Side-chain changes in a minibinder against a YolD-like protein

The starting design was a 63-residue minibinder modelled against a YolD-like family protein from Bacillaceae. Its third helix lay across a target helix and the neighbouring strands, with its second helix alongside. Every structure here was predicted, and every statement about binding was computed from those structures rather than measured.

Starting binder: SPLARLRRFLEELERSGRKIFERQYLQAVRLHPEVIRSGASRREKRMANRDFYRLWRRIERSQ

Target: MAIRDRGKIKWAAAYLQPEQAKMQRDLWLDTERIRKPIIDEHQAEEFDLRIIYSMEYNHSVKLTVWDDGFIHDINGRVHYVDPITHKLHIEVKPGEFERVAFDSVVGVKVVD

Here is the predicted structure of the unmutated complex.
Amino acid sequence: MAIRDRGKIKWAAAYLQPEQAKMQRDLWLDTERIRKPIIDEHQAEEFDLRIIYSMEYNHSVKLTVWDDGFIHDINGRVHYVDPITHKLHIEVKPGEFERVAFDSVVGVKVVD
Amino acid sequence: SPLARLRRFLEELERSGRKIFERQYLQAVRLHPEVIRSGASRREKRMANRDFYRLWRRIERSQ
């Protein structure tokens, strides 16, 4: 029985090959990808000032991050700037850090 | 202390407006993690991070 209903997925759905499921997901993801937003010099300076301001007054930031076609936000305090890896270390919760590639940041807002 | 030395160094570079020589920048890069790992207060480390961020971005934009 290959016909699916809402509450009782039959054997056919349970036997979907992993490669077919991955292929379908990959195709959908490709349609949803966006190009990296272009950040001009003025925007880059504004982002820098907002990051500097947040560190001066101990505010959180909301970083908008582009990663391989997708946008997501990271909220927290800038804890460390790594000049070798070019990553920001963001404290998202006490003692929990996210490493954010600087070049992936396409938005910065200060959160009071 | 490493914090005080790094802060004075970064402040002098920023105030002077002079070109930053590679050797001076590499010295700041070496001192920065020592400040962060030191016994300095959270506020002092945060201010050091702010000052270092300014230097780092100044160098990045000059390239």
């Amino acid at each position: 029985m290959a016909i699916r209903d809402r509450g009782k997925i039959k054997w056919a759905a349970a036997y979907l090959q992993p490669e077919q499921a991955k292929m379908q997901r990959d195709l959908w993801l490709d349609t949803e990808r966006i190009r990296k937003p272009i950040i001009d010099e003025h925007q880059a300076e504004e982002f820098d000032l907002r990051i500097i301001y947040s560190m001066e007054y101990n505010h959180s930031v909301k970083l908008t991050v582009w990663d391989d076609g997708f946008i997501h936000d990271i909220n927290g305090r800038v804890h460390y700037v790594d000049p070798i890896t070019h990553k920001l270390h963001i404290e998202v919760k006490p003692g929990e850090f996210e490493r954010v590639a600087f070049d992936s940041v396409v938005g910065v807002k200060v959160v009071d | 202390s490493p914090l005080a030395r790094l802060r004075r160094f970064l402040e002098e570079l920023e105030r002077s407006g002079r070109k930053i020589f590679e050797r001076q920048y590499l010295q700041a890069v070496r001192l920065h993690p020592e400040v962060i790992r030191s016994g300095a207060s959270r506020r002092e480390k945060r201010m050091a991070n702010r000052d270092f961020y300014r230097l780092w971005r100044r160098i990045e934009r000059s390239q």

Binder Tyr53 sat among target Ile51, Ile52, Met55, Val81 and Phe102 and hydrogen-bonded to Asp48. Binder Arg50 formed a salt bridge with target Glu56, as binder Arg57 and Arg61 did with target Asp48. From the binder's second helix, Val29 met target Pro83, while His32 and Ile36 rested on target Tyr80.

The mutation p.Asn49Leu yielded a binder predicted to grip the target far less firmly than the starting design. Binder Asn49, in the third helix, had hydrogen-bonded to the backbone of target strand residue His79, and the mutant could not be placed reliably. Leucine is similar in size but has no polar group, so it probably left that backbone without a partner.

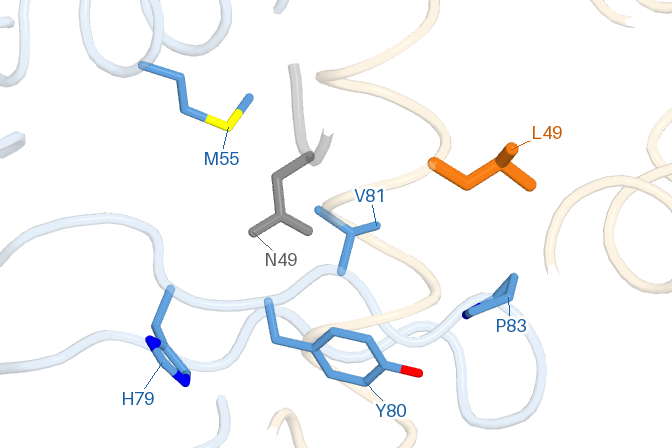
The p.Asn49Leu mutant is laid onto the earlier pose, with the old side chain gray, the new one orange, and target residues including His79, Tyr80 and Val81 blue. Dashes in these pictures mark polar contacts in a single prediction; the description keeps to bonds found in a majority of the models.

Predicted binding after p.Arg46His was reduced. Binder Arg46, also in the third helix, had lain against target Met55 and Asn58 and hydrogen-bonded to the Met55 backbone. Histidine bonded to Asn58 but lost Met55, perhaps for lack of reach. A new hydrogen bond from binder Glu60 to target His86 did not make up the difference.

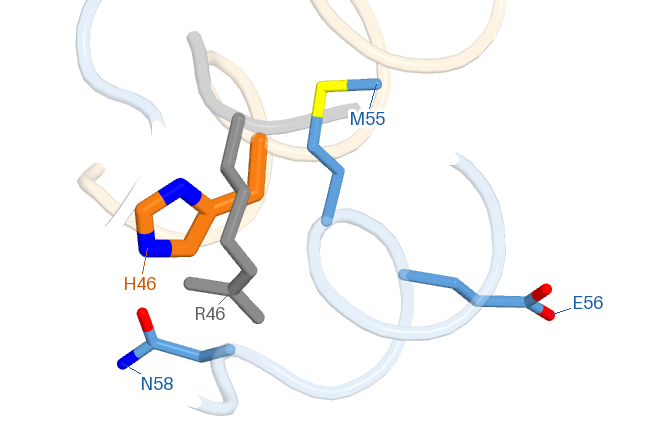
The p.Arg46His mutation is shown with target Met55, Glu56 and Asn58.

Against the starting design, the p.Arg46Val mutant was predicted to bind much more weakly. Valine only grazed target Met55, and binder Met47 left target Glu56, although binder Arg43 gained a hydrogen bond to that residue's backbone. Valine is short, cannot hydrogen-bond through its side chain and suits helices poorly, any of which may have contributed.

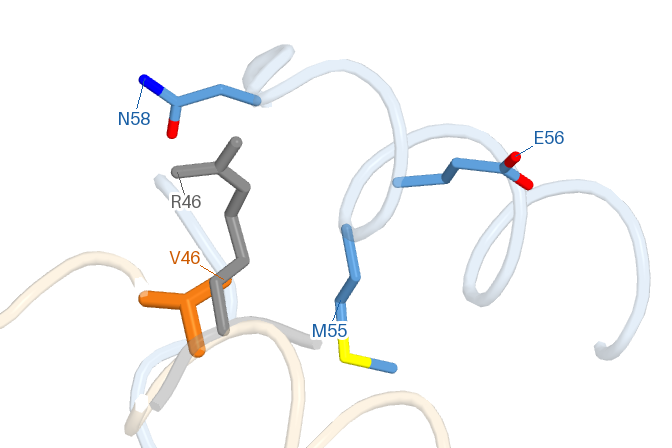
The p.Arg46Val mutation is shown with target Met55, Glu56 and Asn58.

With p.Tyr53Asn, the modelled grip on the target was far looser. No dependable pose emerged. Asparagine can hydrogen-bond, but it was probably too small to fill the hydrophobic pocket between the target's helices and strands while also reaching target Asp48, as tyrosine had.

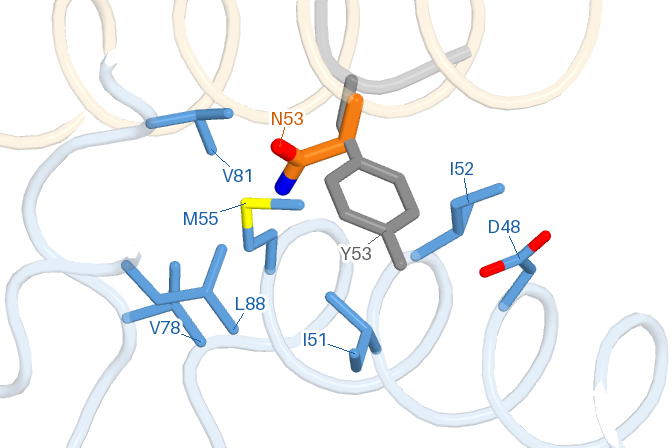
The p.Tyr53Asn mutant is laid onto the earlier pose near target Asp48, Ile51, Ile52, Met55 and Val81.

Computed binding after p.Tyr53Glu fell sharply. The binder's placement was again uncertain. In the original pose, glutamate would put a negative charge among hydrophobic side chains and beside target Asp48, which likely compounded the loss of the ring.

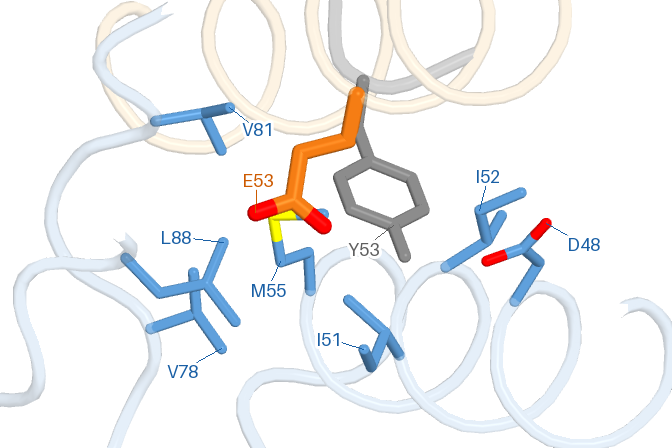
The p.Tyr53Glu mutant is laid onto the earlier pose near target Asp48, Ile51, Ile52, Met55 and Val81.

The p.Arg50His/p.Arg57Tyr mutant was expected to bind far more weakly than the starting design. Besides forming their salt bridges, binder Arg50 had covered target Ile52 and Met55, and binder Arg57 had touched target Phe102. The mutant had no trustworthy pose. Removing two positive charges facing an acidic helix may explain this, but neither mutation can be blamed alone.

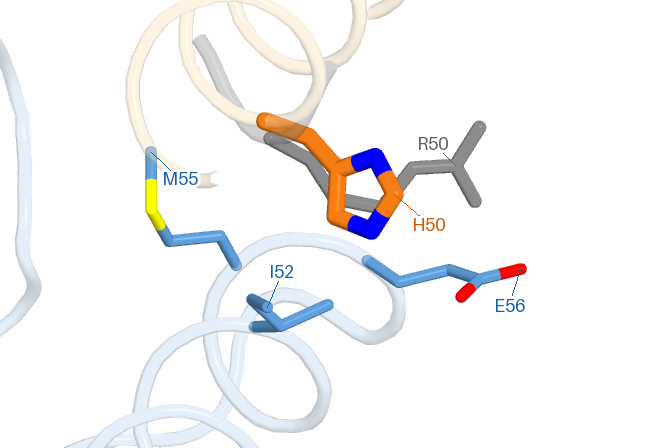
The p.Arg50His mutation is shown with target Ile52, Met55 and Glu56.

The mutation p.Arg46Ile gave a binder predicted to hold the target far less firmly. Isoleucine kept contact with target Met55 but lost the backbone hydrogen bond and the contact with target Asn58. Histidine, which still made a hydrogen bond, had cost less than either aliphatic residue, suggesting that this site rewards a polar group able to reach the target's helix end and loop.

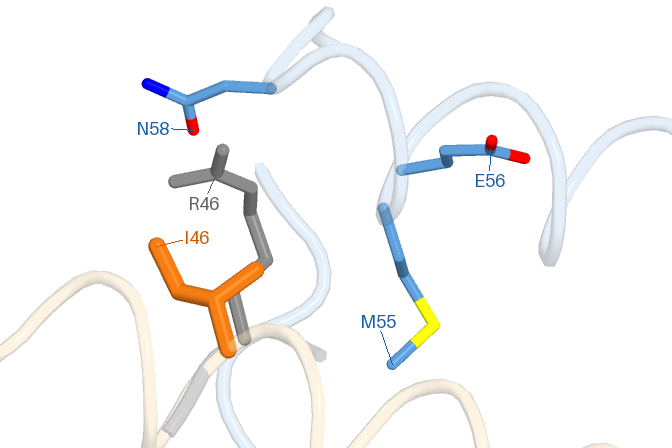
The p.Arg46Ile mutation is shown with target Met55, Glu56 and Asn58.

Modelled binding after p.Val29Ser/p.Trp56Phe was reduced. Binder Ser29 scarcely reached target Pro83. In the third helix, binder Phe56 kept tryptophan's contacts with target His86 and Phe102 but lost Val81 and Pro83. Binder Asn49 gained contacts with target Tyr80 and Val81, yet thinner hydrophobic cover around Pro83, from either mutation or both, may have outweighed them.

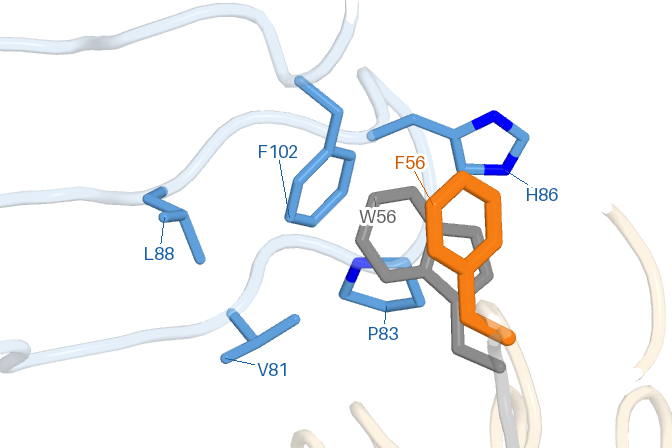
The p.Trp56Phe mutation is shown with target Val81, Pro83, His86, Leu88 and Phe102.

Against the starting design, the p.Phe52Ile mutant was predicted to bind more tightly, and it became the best design so far. Binder Phe52 had touched only target Pro83, whereas isoleucine also met Val81. Binder Asn49 added contact with target Tyr80 and a hydrogen bond to the Val81 backbone. Binder Tyr25 bonded to the backbone of target Pro83, which binder Trp56 no longer touched. The smaller, branched side chain may have let both helices settle closer to the strand and loop.

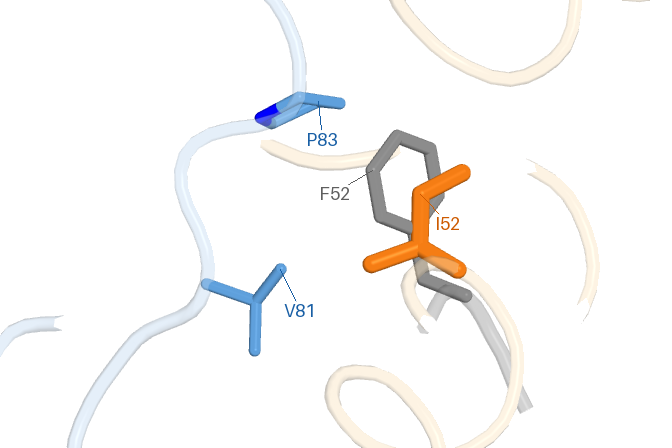
The p.Phe52Ile mutation is shown with target Val81 and Pro83.

Adding p.Asn49Tyr yielded a binder expected to grip less firmly than the best design so far. Tyrosine still lay against target Tyr80 but gave up asparagine's hydrogen bonds to the His79 and Val81 backbone. Binder His32 lost its hydrogen bond to target Val81, binder Ile52 lost contact with the same residue, and binder Tyr53 left target Met55. As with leucine, a compact amide seemed the better match for this strand.

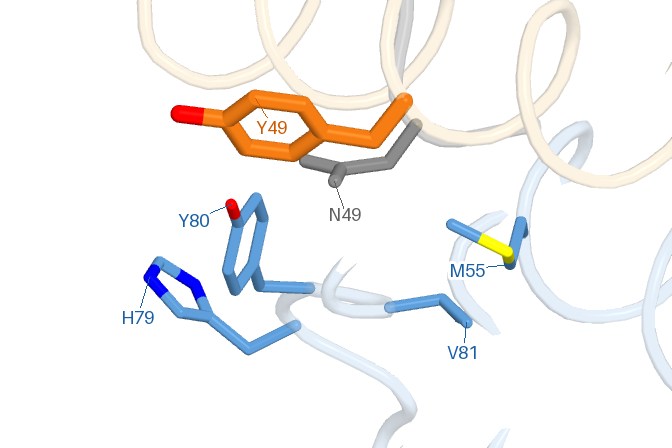
The p.Asn49Tyr mutation is shown with target Met55, His79, Tyr80 and Val81.

Predicted binding after p.Arg57Met declined. Methionine touched target Asp48 and Leu49, without arginine's salt bridge or its contact with target Phe102. Binder Trp56 also lost a hydrogen bond to target His86, while binder Arg61 gained contact with target Ala44. The contacts did not single out a cause.

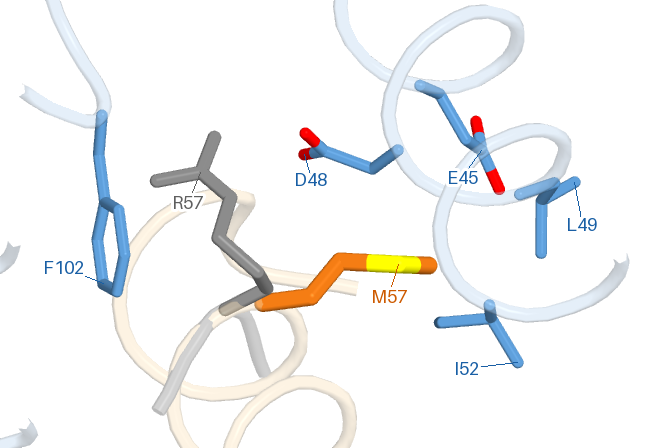
The p.Arg57Met mutation is shown with target Glu45, Asp48, Leu49, Ile52 and Phe102.

The p.Trp56Tyr/p.Ile59Tyr mutant was computed to bind more tightly than the best design so far, and both mutations were carried forward. Binder Tyr56 stayed against target His86 and Phe102 but lost the Val81 contact and the His86 hydrogen bond. Binder position 59 had no lasting contact before or after. Binder Arg57 left target Phe102, and binder Glu60 came near the similarly charged target Asp103. These changes did not explain the gain, and neither mutation was tested alone.

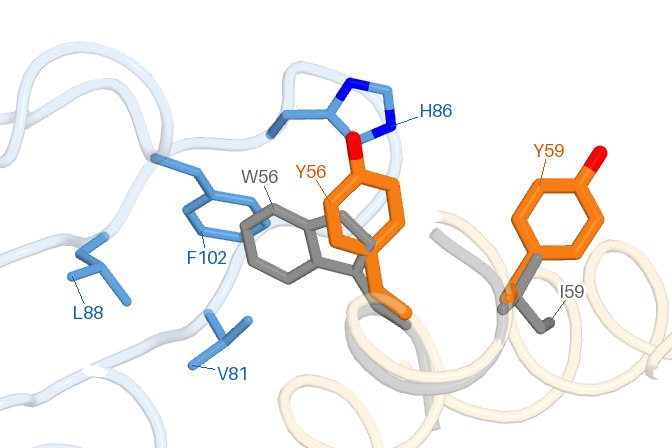
The p.Trp56Tyr/p.Ile59Tyr mutations are shown with target Val81, His86, Leu88 and Phe102.

The pair p.Met47Arg/p.Tyr53Trp produced a far looser predicted grip than the best design so far. Binder Arg47 turned methionine's contact with target Glu56 into a salt bridge. Binder Trp53 kept only target Val81 and Phe102, losing Asp48, Ile51, Ile52, Met55 and Leu88, and binder His32, Ile36 and Ile52 lost contacts with the target strand. Tryptophan may have been too bulky for the pocket, though its effect was not isolated.

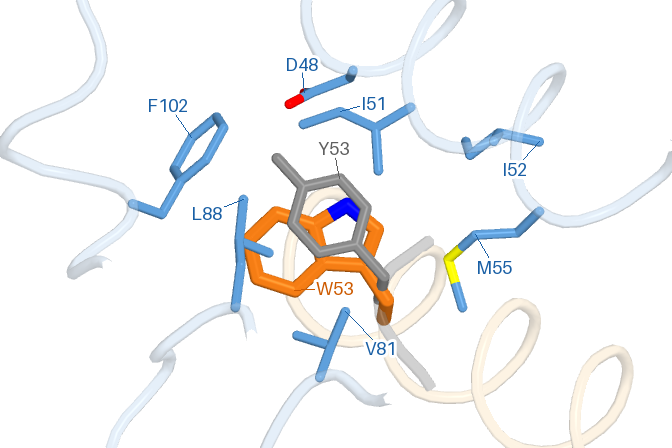
The p.Tyr53Trp mutation is shown with target Asp48, Ile51, Ile52, Met55, Val81, Leu88 and Phe102.

Computed binding after p.Ile52Lys was reduced. Binder Ile52 had rested on target Val81 and Pro83, but lysine found no consistent partner, and the binder adopted a different pose. A charged side chain probably suited this nonpolar patch poorly.

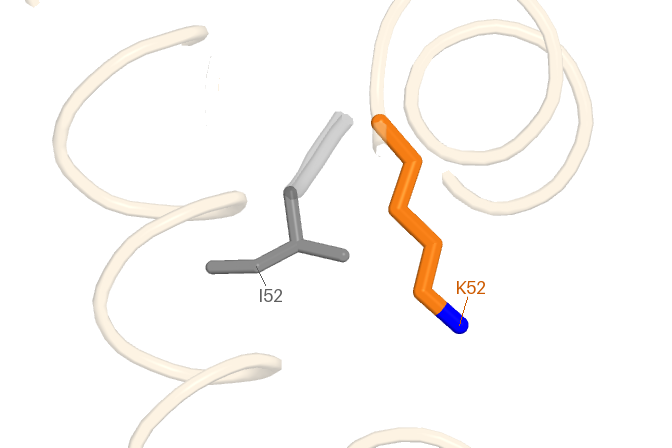
The p.Ile52Lys mutation is shown with the old binder laid onto the new pose.

The p.Arg57Ala mutant and the best design so far were predicted to bind about equally, and arginine was retained. Alanine still touched target Asp48, without a salt bridge. Binder Tyr25 lost its hydrogen bond to target Pro83, while binder Glu60 no longer sat close to target Asp103. The salt bridge thus seemed dispensable in this design, so its loss alone may not account for the methionine result.

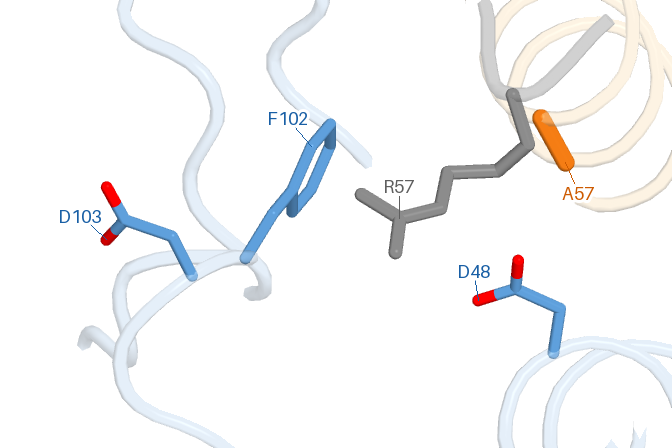
The p.Arg57Ala mutation is shown with target Asp48, Phe102 and Asp103.

The mutation p.Pro33Arg yielded a binder predicted to grip more firmly than the best design so far, and it was kept. Neither residue at this second-helix position made sustained contact with the target. Binder Arg57 gained a salt bridge with target Asp103, and binder His32 lost its hydrogen bond to target Val81. The effect was presumably indirect, since replacing proline can relax a helix and added positive charge may suit an acidic target.

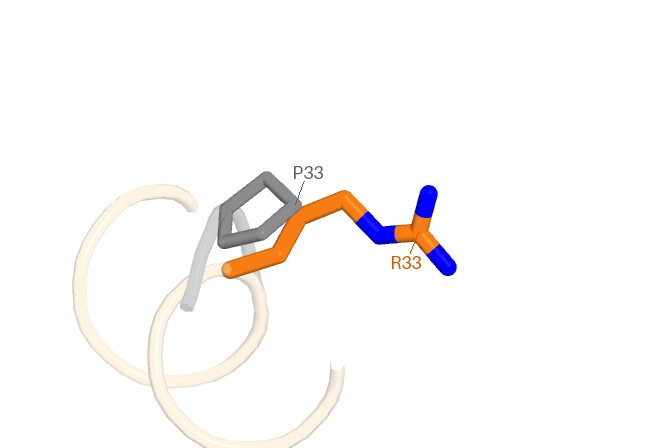
The p.Pro33Arg mutation is shown, with no target residue near enough to draw.

The best design overall carried p.Pro33Arg/p.Phe52Ile/p.Trp56Tyr/p.Ile59Tyr. It was predicted to bind far more tightly than the starting design, and its interface was modelled with confidence.

Final binder: SPLARLRRFLEELERSGRKIFERQYLQAVRLHREVIRSGASRREKRMANRDIYRLYRRYERSQ

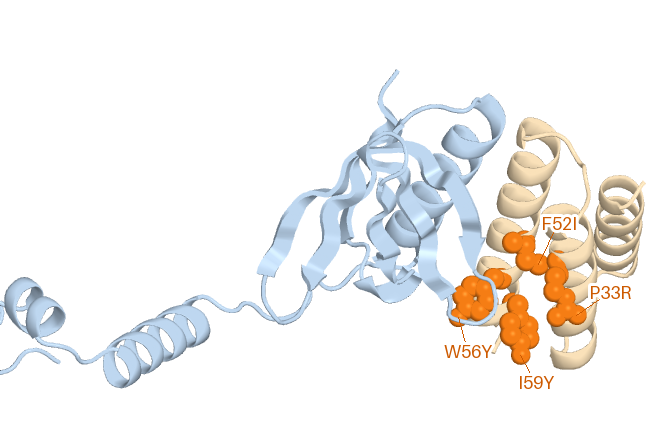
The final complex is shown with the target pale blue, the binder pale orange and the side chains that differ from the start as orange spheres.

The predictions favored an interface carried by the binder's third helix. They preferred Tyr53 in the hydrophobic pocket beside target Asp48, Asn49 bonded to the backbone of target His79 and Val81, and the long, polar Arg46 reaching target Met55 and Asn58. Binder position 52 did best with a branched hydrophobe against target Val81 and Pro83. The best design also kept binder Arg50 opposite target Glu56 and an aromatic ring at binder position 56 against target His86 and Phe102, although neither position was changed alone. Arginine was preferred to proline at binder position 33, and position 57 tolerated alanine but fared worse with methionine. The predictions argued against aliphatic residues at binder position 46, leucine or tyrosine at 49, lysine at 52, small polar or acidic residues (and possibly tryptophan) at 53, and replacing the arginines at 50 and 57 together.